# A minibinder on the surface of a four-helix bundle

The surface that the binder covers is a largely helical face of a four-helix bundle protein, where nonpolar side chains lie among serines and charged residues.

Target sequence: MNKPITKFSNKRKYDLEERTARFAENVIGLVKQIPVNPVNKRIIEQLVGSAGSLGANYCEANEAESKKDFIHKIGICKKETKEAKHWLRLLKVSDHEYELGVEPLSEEAQELLLIFSSINQSAKRKSIENYYLKNSLKIES

The starting design, a 93-residue minibinder: SDIEDILDMLAAFYDLVKTNTGKRSSSVTEDVVDPVLIFARIDDDDDDDDTDEDVIEIARGLKSLGFYDGAKYLKKKFKNSDVADALEEILNQ

The binder's second helix lies along target Ile115, Ile119 and Phe70, while its first runs past target Leu114 and Ser118. Structures here are modeled rather than measured, so every effect on binding is a prediction. Each candidate carries binder mutations and is compared with the parent, the best design so far.

## The second helix and its neighbors

Owing to V32F and I38K, the complex is predicted to weaken. In the parent, Val32 meets target Ile119, and Ile38 meets target Asn62 and Phe70. The candidate cannot be placed reliably, so the effects of added bulk and added charge cannot be separated.

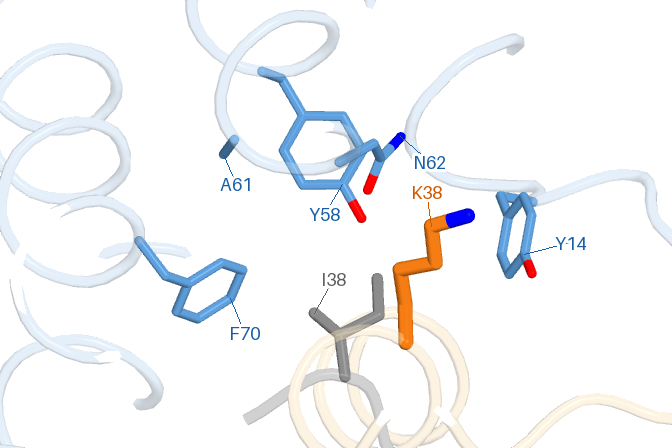
I38K near target Asn62 and Phe70, with the old side chain gray, the new one orange and target residues blue. Here and below, any dashes link polar atoms that lie close in one sampled model; the description keeps to bonds found in a majority of the models.

The F39Y, I42L and T51I variant shows poorer predicted binding. The parent's Phe39 and Ile42 both rest against target Lys67 and Phe70, and its Thr51 touches target Phe8. A hydroxyl or altered branching might disturb that fit, but no dependable model emerges to show it.

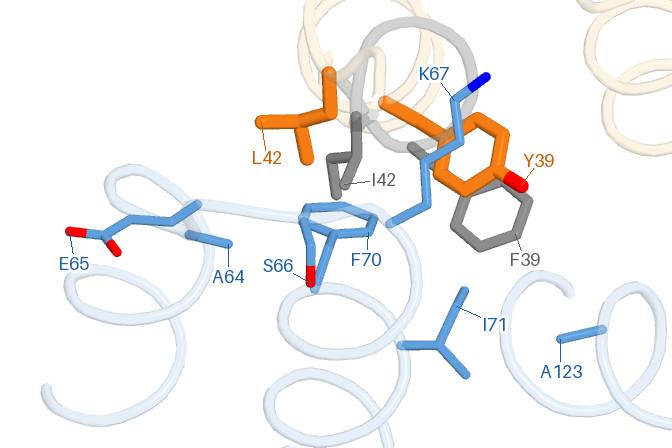
I42L and F39Y near target Ser66, Lys67, Phe70 and Ile71.

With A12S and P35A, the binder's predicted hold tightens greatly. Ser12 only grazes the target, as Ala12 did. Pro35 touched target Leu16, Tyr58 and Ile119, whereas Ala35 keeps just Ile119. The binder shifts, and its Asp2 forms a salt bridge with target Lys67. Removing a proline may relax the helix, although neither mutation is tested alone. Both are carried forward.

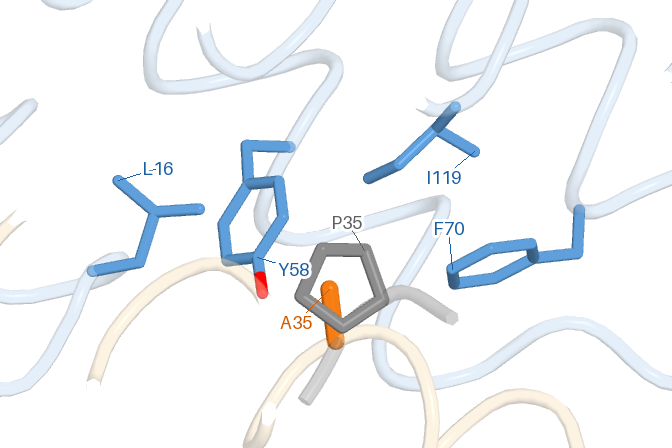
P35A near target Leu16, Tyr58, Phe70 and Ile119.

## The flanks and the contact with target Phe70

With F78W and N80Q in place, the binder is expected to bind far worse. Trp78 loses the contact Phe78 made with target Ser9, while Gln80 reaches target Ile5. The binder moves and Asp2 loses its salt bridge, suggesting that peripheral changes can disturb the wider interface.

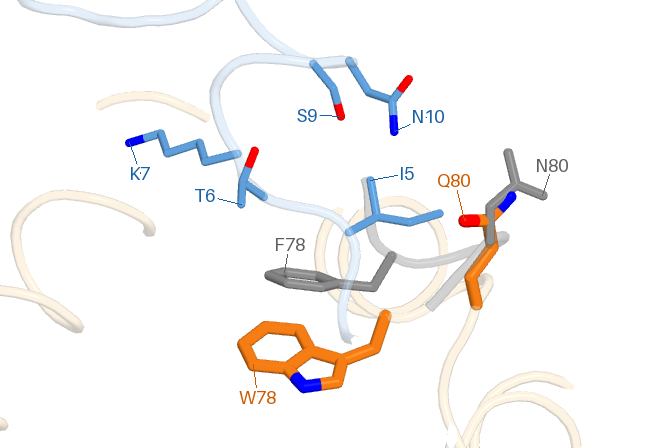
F78W and N80Q near target Ile5, Ser9 and Asn10.

Owing to D2Q, F13S and Y73Q, the modeled complex weakens sharply and has no reliable arrangement. The mutations remove the charge paired with target Lys67, the ring against target Leu114 and Ser118, and the tyrosine hydrogen-bonded to target Arg12. Any of these losses could matter.

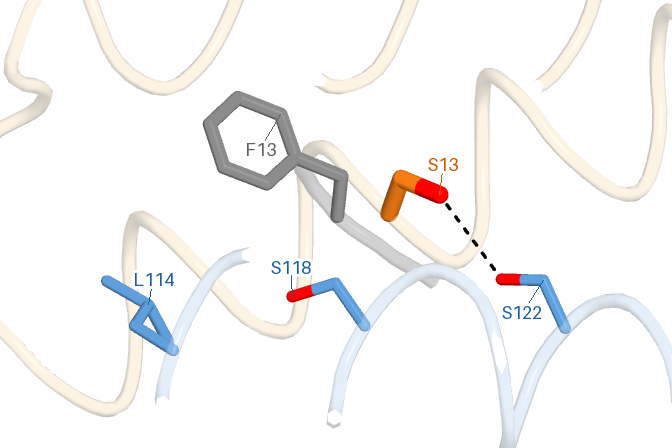
F13S near target Leu114, Ser118 and Ser122.

The F39W variant shows far poorer predicted binding. Phe39 nestles against target Lys67, Phe70 and Ile71, and its backbone hydrogen-bonds to that lysine. With tryptophan, no trustworthy placement is found, perhaps because this particular parent cannot accommodate the larger ring.

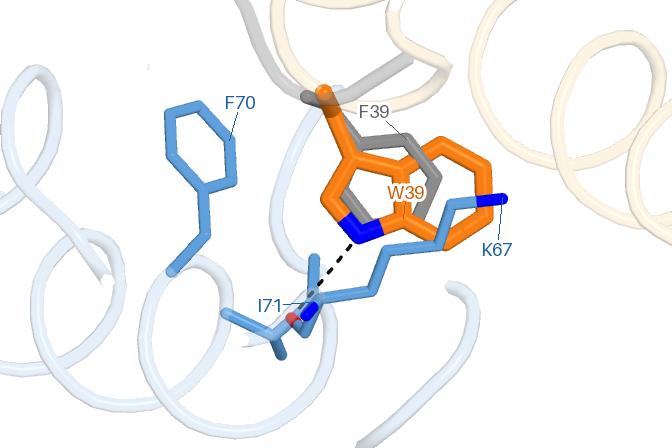
F39W near target Lys67, Phe70 and Ile71.

## Along the second helix

With G22M, V28T and I38K, the predicted hold tightens. Thr28 keeps valine's contact with target Ile115 and adds hydrogen bonds to target Arg19 and Glu111, as suits a polar boundary. Lys38 retains the contact with target Phe70 and hydrogen-bonds to the backbone of target Asn62. Met22, like glycine, makes no lasting contact. The credit cannot be divided, and all three enter the parent.

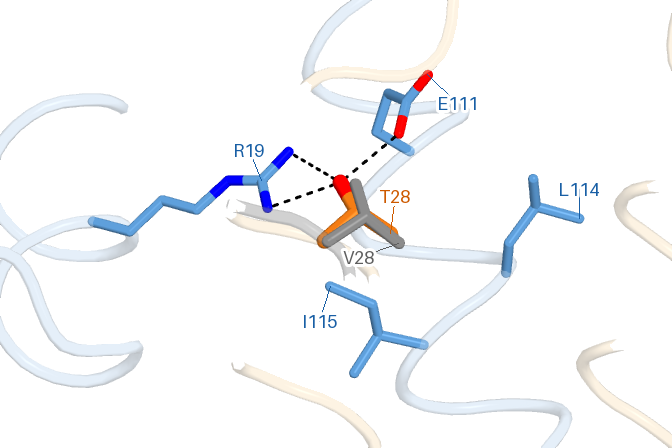
V28T near target Arg19, Glu111, Leu114 and Ile115.

With R41I in place, the binder is expected to bind better. Neither side chain touches the target consistently, so although the binder shifts, the contacts do not explain the gain. The mutation is retained.

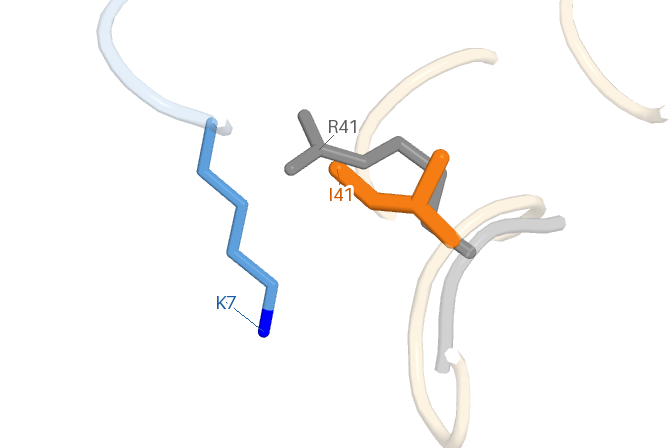
R41I with target Lys7.

Owing to V32F and T51I, the predicted complex strengthens. Val32 touched target Ile115 in this parent, whereas Phe32 reaches target Ser118 and Ile119, plausibly covering the helix surface more fully. Ile51 gives up threonine's contact with target Ile5. As the binder resettles, the backbone of its Phe13 hydrogen-bonds to target Ser118. Both mutations are kept. Each appeared earlier in a poorer candidate, so their value seems to depend on the surrounding sequence.

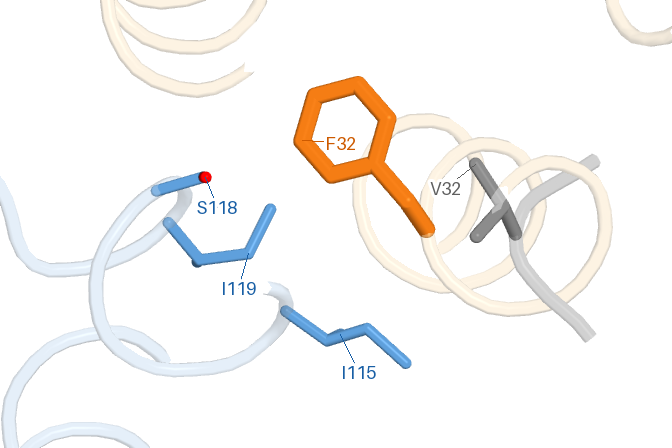
V32F near target Ile115, Ser118 and Ile119.

The D5T and F39W variant shows essentially unchanged predicted binding, and the parent stands. Thr5, like aspartate, only brushes target Gln121. Trp39 still meets target Lys67, Phe70 and Ile71, though without the backbone hydrogen bond. Tryptophan thus appears tolerable in this setting, with no evident advantage.

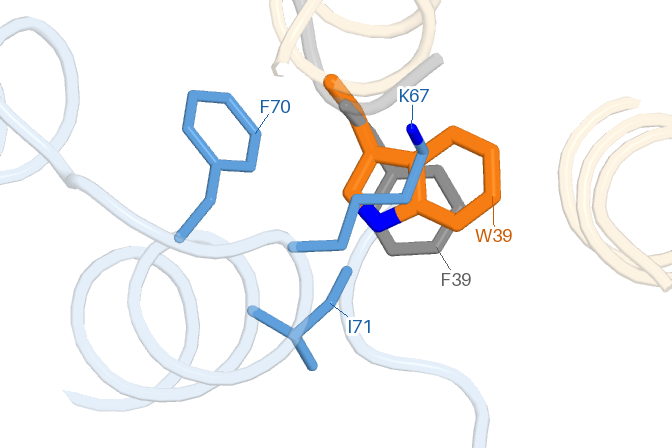
F39W near target Lys67, Phe70 and Ile71.

With F32Y and V36G, the predicted hold loosens greatly, and the binder's position becomes uncertain. Tyrosine could bring a hydroxyl against target Ile119, where Phe32 offers a nonpolar ring. Val36 only skims that isoleucine, but glycine could destabilize the helix. Either may be responsible.

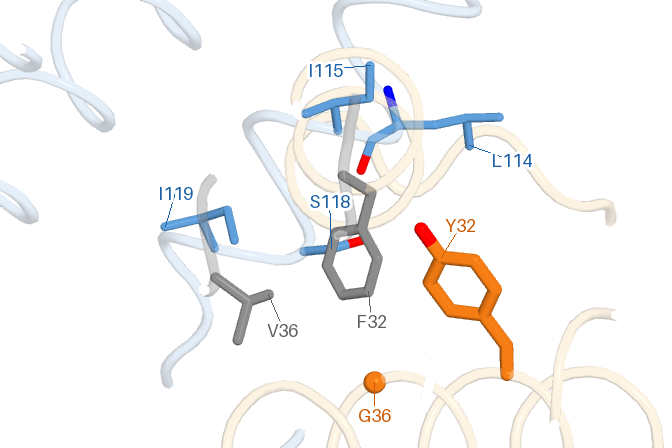
F32Y and V36G, laid onto the parent's pose, near target Ile115, Ser118 and Ile119.

## The polar edge near target Arg19

With S27Q in place, the binder is expected to bind about as well as before. Ser27 hydrogen-bonds to target Arg19, while the longer glutamine reaches the backbone of target Tyr14 instead. The exchange appears even, and serine stays.

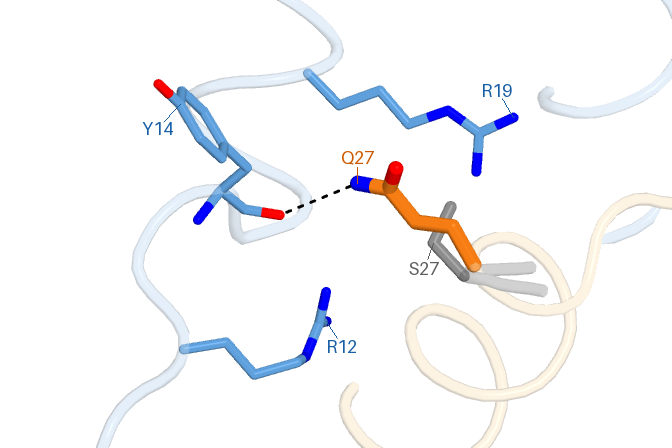
S27Q near target Arg12, Tyr14 and Arg19.

When S27Q is joined by V55I, the predicted complex again stays much as it was. Gln27 makes the same exchange, and neither residue at position 55 engages the target steadily. Binder Glu30 no longer lies against target Arg12, at no apparent cost. Neither mutation is adopted.

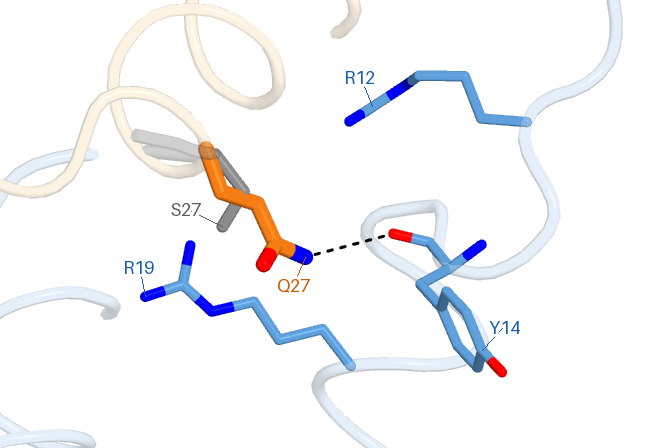
S27Q, from the candidate with V55I, near target Arg12, Tyr14 and Arg19.

## The first helix and its partners in the second

The D8Y and F39I variant shows much poorer predicted binding. Asp8 grazes target Gln121, and Tyr8 adds only glancing contacts, including target Ile128 and Tyr132. Ile39 loses target Ile71 and the backbone bond to target Lys67, while binder Ala35 leaves target Ile119. Despite new contacts elsewhere, isoleucine may fill the site less well than a ring, though it is not tested alone.

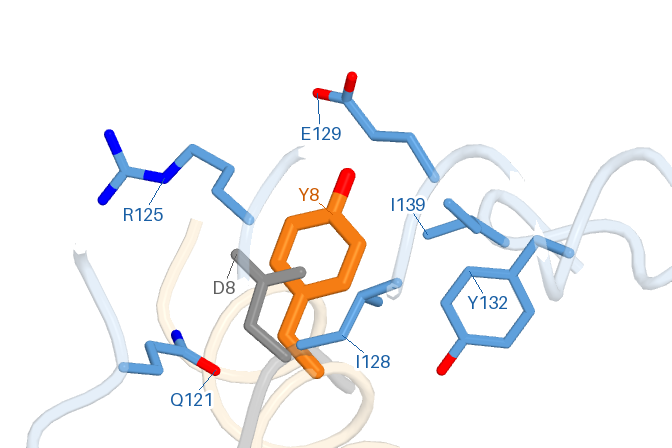
D8Y near target Gln121, Ile128, Glu129 and Tyr132.

With F13H, the predicted hold loosens markedly. Phe13 lies against target Ser118 and bonds to it through the backbone. His13 also hydrogen-bonds to that serine and touches target Leu114, but the binder shifts, parting its Ala35 from target Ile119 and its Asp44 from target Ser66 and Lys67. A polar ring seems to seat the binder less well.

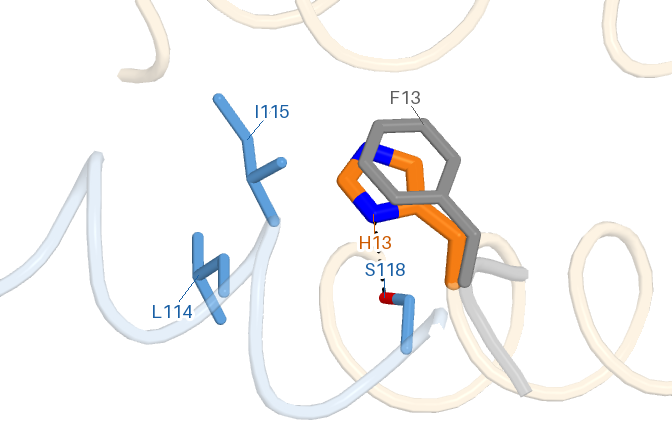
F13H near target Leu114, Ile115 and Ser118.

With F13R and K38H in place, the binder is expected to bind far worse, and no credible complex results. Arginine replaces the ring at target Ser118 with a charge, while histidine removes the long, flexible chain beside target Asn62 and Phe70. The loss fits the other polar substitutions at position 13, although K38H may contribute.

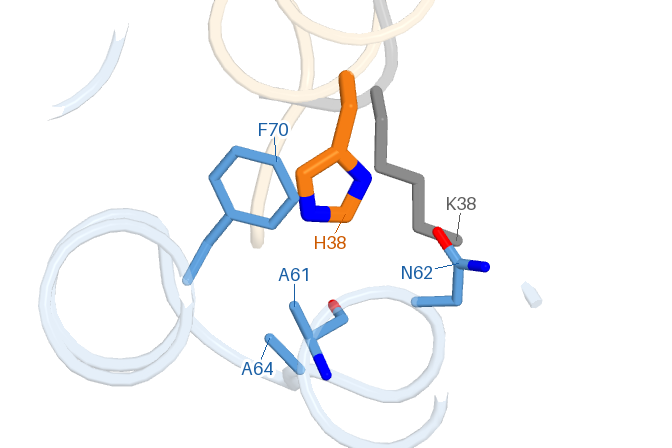
K38H, laid onto the parent's pose, near target Asn62 and Phe70.

## The interface as a whole

The best design carries A12S, G22M, V28T, V32F, P35A, I38K, R41I and T51I. It is predicted to bind far better than the starting design, with a confidently modeled interface.

Its sequence: SDIEDILDMLASFYDLVKTNTMKRSSSTTEDFVDAVLKFAIIDDDDDDDDIDEDVIEIARGLKSLGFYDGAKYLKKKFKNSDVADALEEILNQ

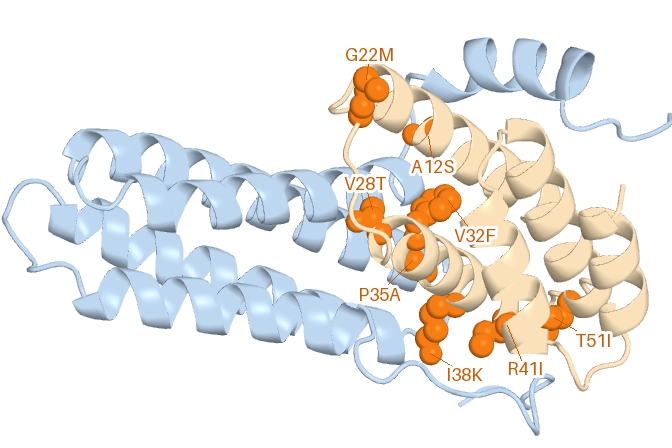
The final complex, with the target pale blue, the binder pale orange and side chains that differ from the start as orange spheres.

The predictions favor a nonpolar center: binder Phe13 at target Ser118, Phe32 and a small Ala35 at target Ile119, and Phe39 at target Lys67, Phe70 and Ile71. Around it they favor Thr28 bridging target Arg19 and Glu111, Lys38 beside target Asn62 and Phe70, and serine or glutamine at position 27. Acidic residues complement the target's charges, with binder Asp2 facing Lys67, and Glu30, Asp31 and Asp34 facing Arg12. Several of these preferences rest on combined mutations or modeled contacts alone.

The predictions disfavor polar or charged residues at position 13, and no replacement for Phe39 appears in an improved candidate. They also argue against pairing Tyr32 with Gly36, or Trp78 with Gln80, and, more tentatively, against proline at position 35.